The target is a PE family protein from Corynebacterium.

Target sequence: MRGISVEDISIAPQAIRAMVKRGLEELEERIGAHGAAPPALPTHAVGQAFREQAVRLSEVYRSMHAEEITRMQRLSALLRDVLRDIDRVEDTDREHARDMERWG

Starting binder sequence: SAKEALKLIKKAALKNASEFSRAVSEAEEEAEELGGDPEAIRRMREYLEEMFDGLLEVVDIFLEAL

Here is the predicted structure of the unmutated complex.
Amino acid sequence: MRGISVEDISIAPQAIRAMVKRGLEELEERIGAHGAAPPALPTHAVGQAFREQAVRLSEVYRSMHAEEITRMQRLSALLRDVLRDIDRVEDTDREHARDMERWG
Amino acid sequence: SAKEALKLIKKAALKNASEFSRAVSEAEEEAEELGGDPEAIRRMREYLEEMFDGLLEVVDIFLEAL
């Protein structure tokens, strides 16, 4: 499969903002869903030797789950910064265009 | 820049997925040898793998758009 075409580079700023906003909403929904469903291996239905290993394995799963939620939260914060930067650039462009219209 | 930060997040996510596979593979093998429930173990691994894949999909979408 070929990579992204040159046409993708010309995405309008408002389309990028809408995509970032939708991505942020979806990401936050995923963070909530995964946070409500931490991994849990049943430890009472197995023999005593496996019980010790089930505890160890559950600790690994929970540790990795927590790290990935943290990573999702970092991505969410990044997307919020991107949205803020888009808004700031658009405010500056509006001021710049107004100045050029006044002089031109 | 947002693109560089996305690249760092992707690099960290890929490293975590690799370390996850390594960290759990020996523990899962040992648990199965001791009579653990292989379906429960498989379900938990698949849940975490789907979670990791979902994050990478979102990161890749924005790496290409931004």

All structures and binding outcomes described here are computed predictions rather than measurements.

The first variant mutates binder isoleucine 9 to glycine. Ile9, in the first helix, packs against target Leu75 and Leu78. The model suggests that this mutation hinders recognition. Gly9 makes no stable contact, and binder Val58 and Phe62 lose their contacts with target Leu75 and Met19, respectively. Glycine probably both empties a hydrophobic site and loosens the helix.

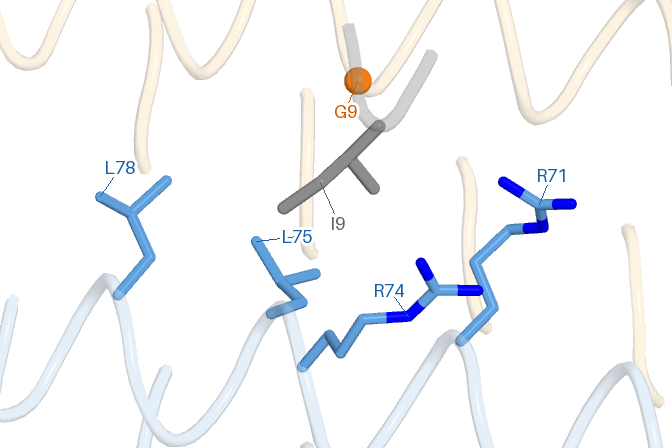
Isoleucine 9 to glycine, with the old side chain in gray, the new residue in orange and target Arg71, Arg74, Leu75 and Leu78 in blue. Each close-up shows one of several predicted models, with close polar atoms joined by dashes; the text goes by what most predictions agree on, which may be fewer bonds.

One turn along, the binder is changed by mutating alanine 13 to tyrosine, where the alanine only grazes target Arg71. The predicted consequence is a severe impairment of binding. The complex cannot be modelled with confidence, so the cause is uncertain, but there may be no room here for an aromatic ring.

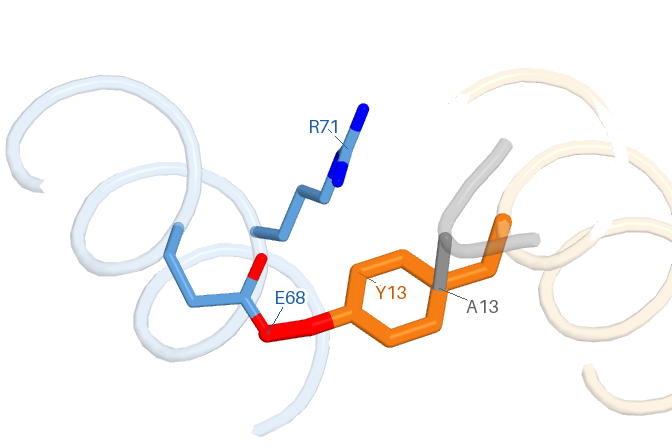
Alanine 13 to tyrosine, with target Glu68 and Arg71.

Further down the first helix, the next variant takes alanine 23 to proline. The alanine lightly brushes target Val60 and Met64. Predicted affinity shows no real difference. Pro23 has no lasting contact, while binder Phe20 gains target Ser63 and Glu67, binder Val24 gains target Met64, and binder Asn16 loses its hydrogen bond to target Glu68. These shifts may offset the strain that proline usually imposes on a helix.

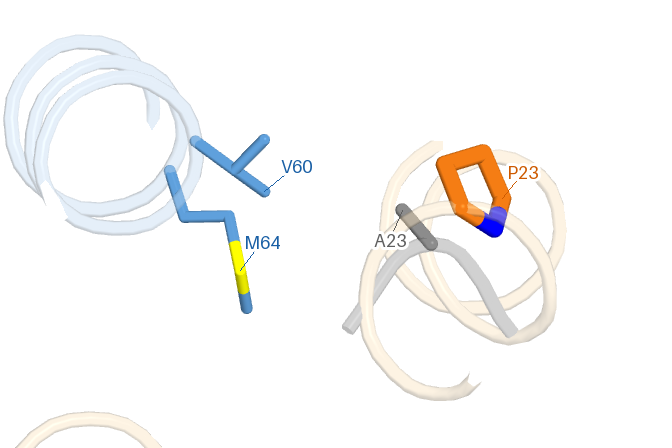
Alanine 23 to proline, with target Val60 and Met64.

In the second helix, binder Ile41 packs against target Leu57 and forms a backbone hydrogen bond with target Tyr61. On mutating isoleucine 41 to methionine, modelled binding stays about level. Methionine preserves both interactions, and the backbone of binder Gly54 gains a hydrogen bond to target Arg30. The site appears to accept either hydrophobic shape.

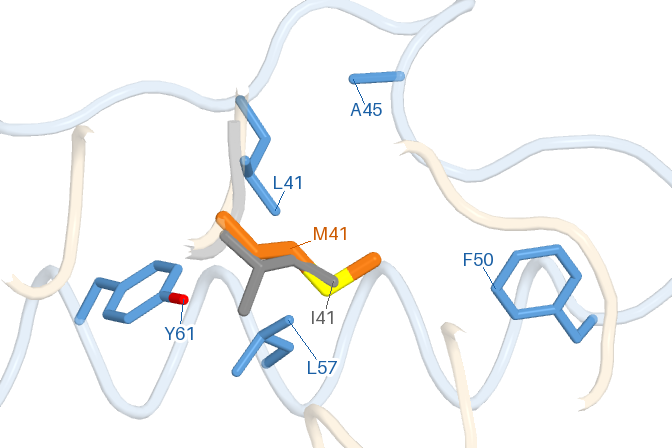
Isoleucine 41 to methionine, with target Leu41, Ala45, Phe50, Leu57 and Tyr61.

Near the binder's N-terminus, mutating leucine 6 to tyrosine replaces a residue that rests on target Leu78. Computationally, this variant binds less favorably than the parent sequence. Tyr6 leaves Leu78 and only skims target Ile16. Binder Asn16 gains a hydrogen bond to target Arg71, but binder Leu55 and Val59 lose target Arg71 and Leu75, respectively. The larger ring seems to disturb the seating of both helices.

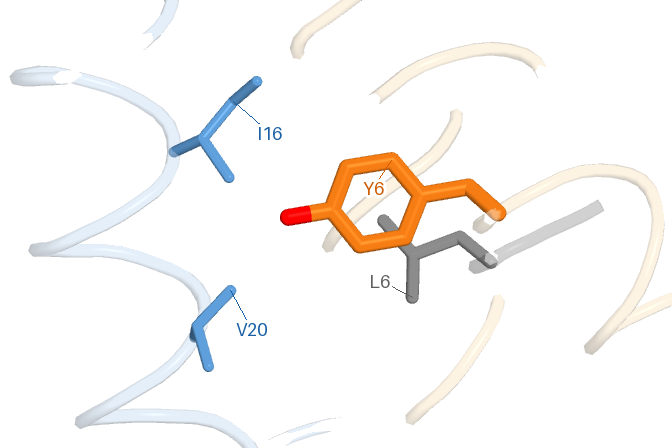
Leucine 6 to tyrosine, with the old binder laid onto the new pose beside target Ile16 and Val20.

The next mutation is methionine 51 to glutamine, in the second helix, where the methionine lies among target His34, His65, Glu68, Ile69 and Met72. Predicted affinity falls. No reliable binding arrangement emerges, so new contacts cannot be assigned. Glutamine has a similar reach, but its polar amide is probably costly to bury in this pocket.

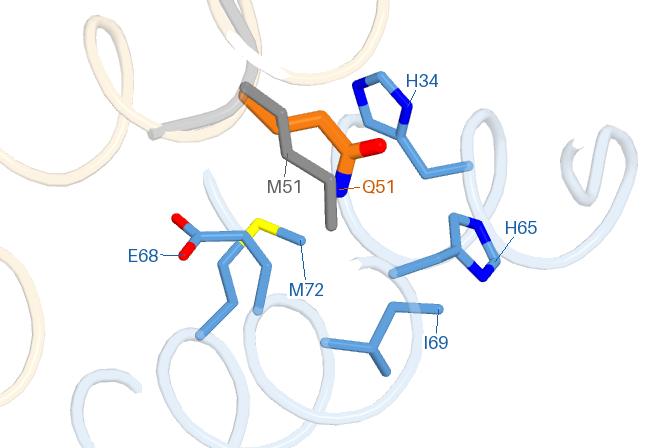
Methionine 51 to glutamine, with target His34, His65, Glu68, Ile69 and Met72.

The adjacent binder residue packs against target Glu68, and the model suggests that mutating it, phenylalanine 52 to arginine, has little effect on recognition. Arg52 also packs against Glu68, without forming a salt bridge. Binder Leu48 gains target Met64, while binder Met51 loses target Ile69 and the hydrogen bond from binder Asn16 disappears. The long stem of arginine may serve as well as the ring.

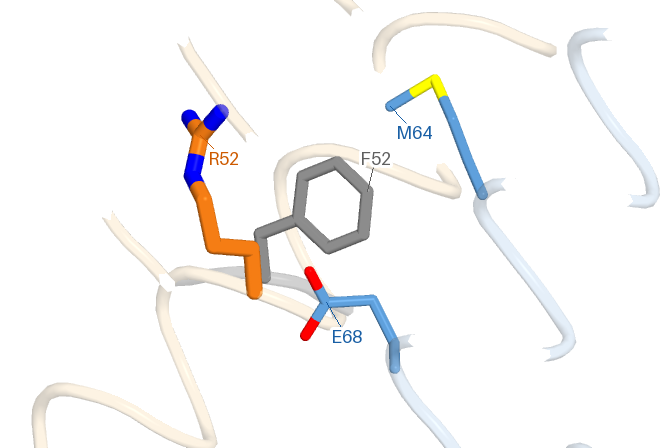
Phenylalanine 52 to arginine, with target Met64 and Glu68.

The binder is next changed by two mutations, asparagine 16 to tyrosine and alanine 40 to glutamate. Asn16 hydrogen bonds to target Glu68 and packs against target Arg71, while Ala40, in the second helix, grazes target loop residues Leu41 and Pro42. The expected result is impaired binding. Tyr16 lies against target Glu67 and Arg71 without the hydrogen bond, and Glu40 meets target Ala45. Binder Glu28 and Leu48 add packing on target Tyr61 and Met64, respectively. The contacts offer no clear explanation, and either mutation could be responsible.

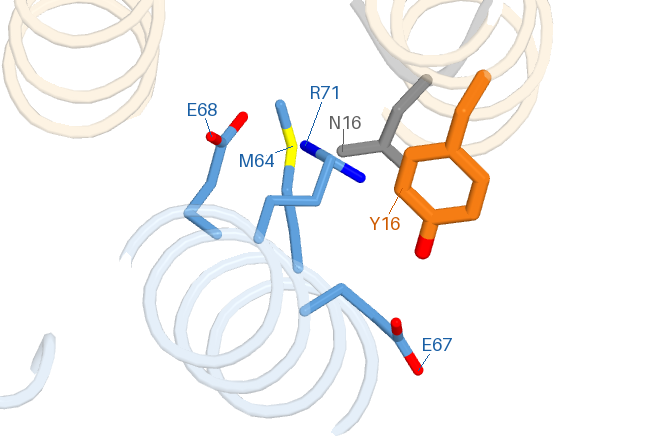
Asparagine 16 to tyrosine, with target Met64, Glu67, Glu68 and Arg71.

Returning to the first helix, the following variant mutates alanine 12 to serine, at a position in marginal contact with target Arg71. The prediction reads as a gain in affinity. Ser12 hydrogen bonds to Arg71, although binder Asn16 gives up its bond to target Glu68. A hydroxyl probably suits this site because it engages the guanidinium group while adding little bulk. This variant becomes the parent sequence.

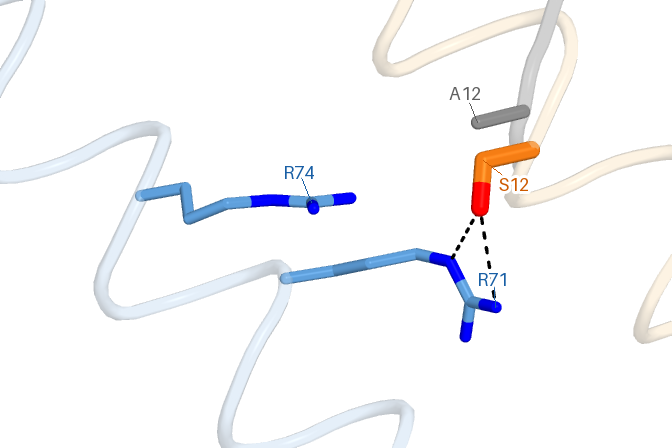
Alanine 12 to serine, with target Arg71 and Arg74.

Binder Glu19, also in the first helix, makes only glancing contact with target Met64. On mutating glutamate 19 to serine, predicted binding holds steady. Serine touches Met64 just as lightly, and binder Asn16 recovers its hydrogen bond to target Glu68. That bond comes and goes without tracking the outcome, which suggests that it contributes little.

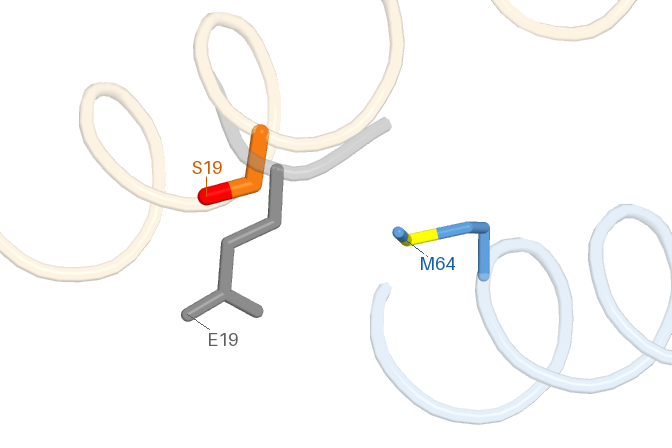
Glutamate 19 to serine, with target Met64.

Another variant takes asparagine 16 to aspartate, where the parent's asparagine packs against target Arg71. Computationally, it binds comparably to the parent sequence. Asp16 forms a salt bridge with Arg71 and touches target Met64, and binder Ala13 now packs against Arg71 too. However, the new carboxylate lies close to target Glu67, so attraction and repulsion may cancel.

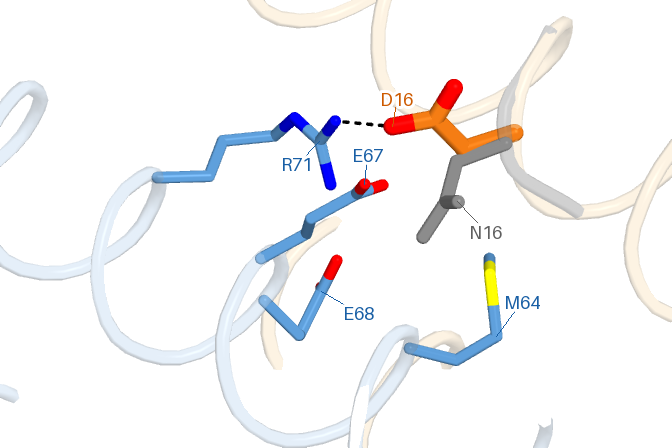
Asparagine 16 to aspartate, with target Met64, Glu67, Glu68 and Arg71.

At the binder's C-terminus, mutating leucine 66 to glutamine replaces a residue that packs against target Val82. Predicted affinity declines. Gln66 leaves Val82 and barely reaches target Asp8, and distant binder Ala31 loses target Phe50. Even at the end of the chain, a nonpolar side chain seems to help anchor the binder.

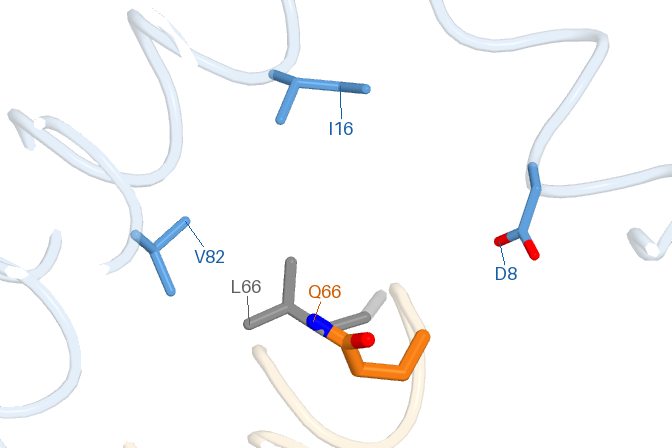
Leucine 66 to glutamine, with target Asp8, Ile16 and Val82.

The next variant combines alanine 31 to leucine with leucine 55 to glutamate. Ala31, in the first helix, contacts target Phe50, and Leu55, in the second, lies against target Glu68, Arg71 and Met72. The model suggests that the pair greatly hinders recognition. Leu31 meets target Gln53 instead of Phe50, while Glu55 keeps Arg71 and Met72 but brings its negative charge near Glu68. Binder Ser12 loses its hydrogen bond, and binder Phe20 loses target Tyr61. Charge repulsion is a plausible cause, though crowding by Leu31 cannot be excluded.

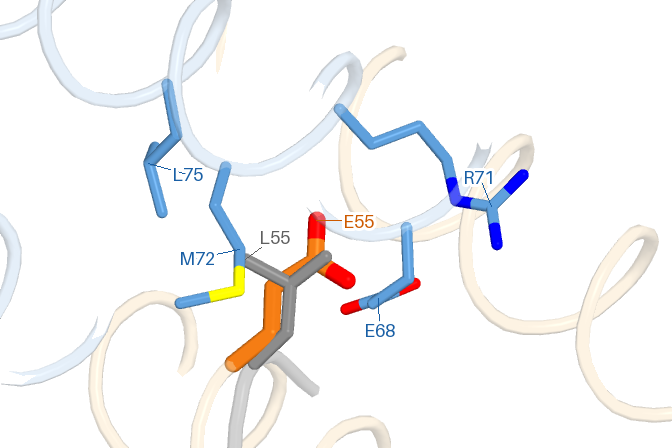
Leucine 55 to glutamate, with target Glu68, Arg71, Met72 and Leu75.

The binder is then changed by phenylalanine 20 to methionine together with leucine 55 to methionine. Phe20, in the first helix, packs against target Tyr61 and Met64, and Leu55 again starts against target Glu68, Arg71 and Met72. Impairment follows in the modelled binding. Met20 retains only Met64, and Met55 exchanges Glu68 for target Leu75. Losing the aromatic contact with Tyr61 may matter, as may the flexibility of methionine, but the two mutations cannot be separated.

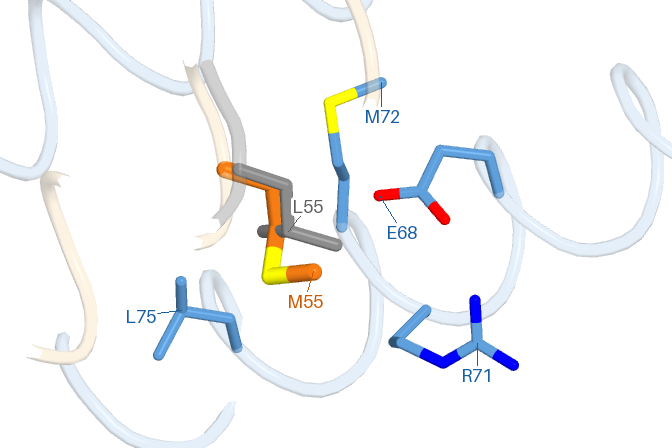
Leucine 55 to methionine, with target Glu68, Arg71, Met72 and Leu75.

A further variant mutates methionine 51 to isoleucine. In the parent sequence, this methionine touches target His34, His65, Glu68 and Ile69. The likely reading of the prediction is a loss in affinity. Ile51 keeps only His34 and Glu68. Binder Tyr47 loses its hydrogen bond to His34 and its packing on both histidines, although binder Asn16 bonds to Glu68 again. Together with the glutamine variant, this suggests that the pocket needs a side chain that is both nonpolar and long.

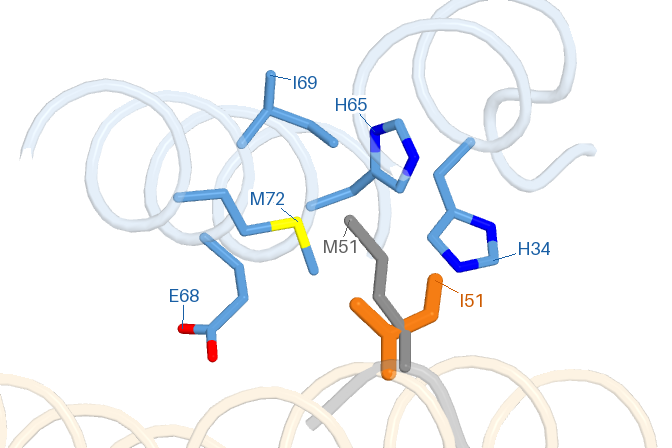
Methionine 51 to isoleucine, with target His34, His65, Glu68, Ile69 and Met72.

Neither Ser21 nor Ala23, both in the binder's first helix, holds a stable target contact in the parent sequence. On mutating serine 21 to alanine and alanine 23 to isoleucine, predicted binding rises. Ile23 packs against target Val60, while Ala21 remains out of contact. Binder Glu19 and Glu30 gain packing on target Met64 and Phe50, respectively, and binder Glu50 forms a salt bridge with target Arg30. Isoleucine may extend the hydrophobic interface and alanine may steady the helix, but neither is tested alone. Both mutations pass into the parent sequence.

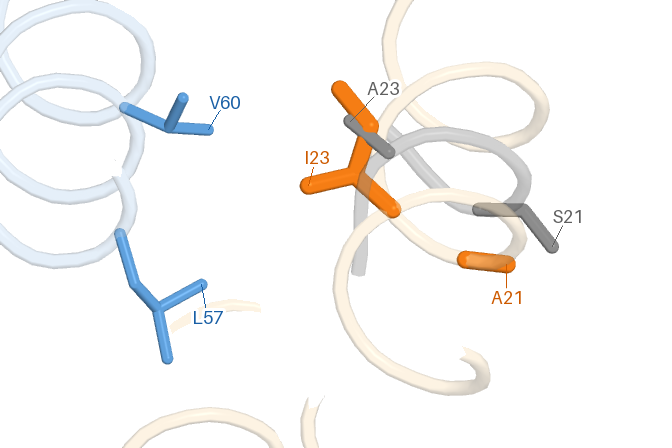
Alanine 23 to isoleucine and serine 21 to alanine, with target Leu57 and Val60.

In the second helix, the next mutation is valine 58 to isoleucine, where the valine packs against target Leu27 and Leu75. Computationally, this variant binds more favorably than the parent sequence. Ile58 keeps both leucines and also reaches target Glu26. The extra methylene group probably fills spare space while preserving the branched shape. This mutation is carried forward.

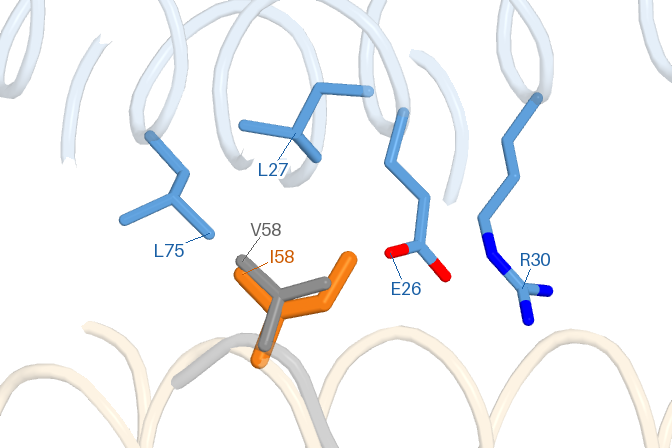
Valine 58 to isoleucine, with target Glu26, Leu27, Arg30 and Leu75.

At the start of the first helix, mutating alanine 2 to proline alters a residue that just brushes target Leu78 and Val82. Predicted affinity stays about the same. Pro2 packs against Val82, but this peripheral contact seems to add little, and proline is generally tolerated in a helix's first turn. The mutation is not retained.

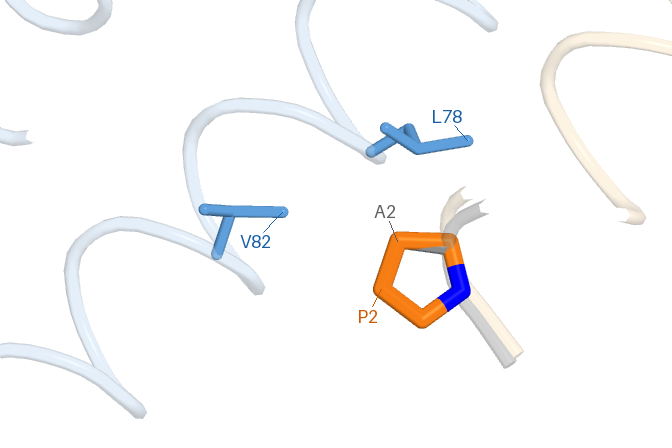
Alanine 2 to proline, with target Leu78 and Val82.

The best design carries alanine 12 to serine, serine 21 to alanine, alanine 23 to isoleucine and valine 58 to isoleucine. Its interface is modelled with confidence, and it is predicted to bind far better than the starting binder.

Final binder sequence: SAKEALKLIKKSALKNASEFARIVSEAEEEAEELGGDPEAIRRMREYLEEMFDGLLEIVDIFLEAL

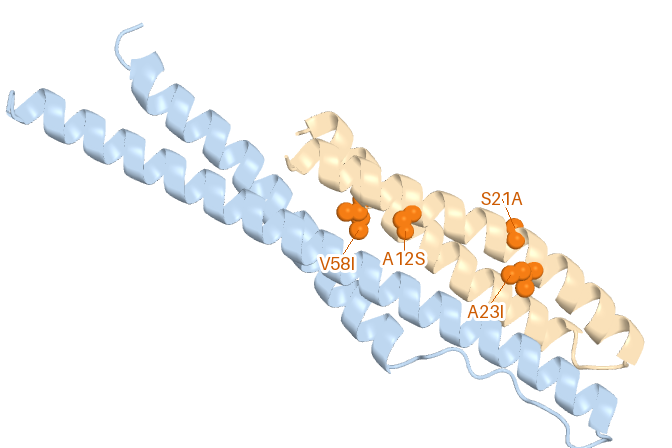
The final complex, with the target in pale blue, the binder in pale orange and the side chains that differ from the start as orange spheres.

For this target, the predictions favor a closely fitted, largely hydrophobic face spanning both binder helices. Binder Leu6, Ile9, Ile58 and Leu66 supply aliphatic side chains to the surface around target Leu27, Leu75, Leu78 and Val82, with binder Phe62 packed alongside. Binder position 51 favors a long, unbranched, nonpolar methionine, beside Tyr47 at target His34 and His65. Phe20 against target Tyr61, Ile23 against target Val60 and Leu55 against target Met72 also appear useful, although that evidence comes from paired mutations. Among polar contacts, a small hydroxyl at binder position 12, directed at target Arg71, has the clearest support. Binder positions 2, 19, 41 and 52 tolerate the substitutions tried.

The predictions disfavor tyrosine at binder positions 6 and 13, glycine at 9, glutamine at 51 and 66, and the shorter, branched isoleucine at 51. They also suggest caution with acidic side chains near target Glu67 and Glu68, where repulsion may offset any attraction to Arg71. They favor instead keeping the hydrophobic anchors and making modest additions where the binder falls just short of the target.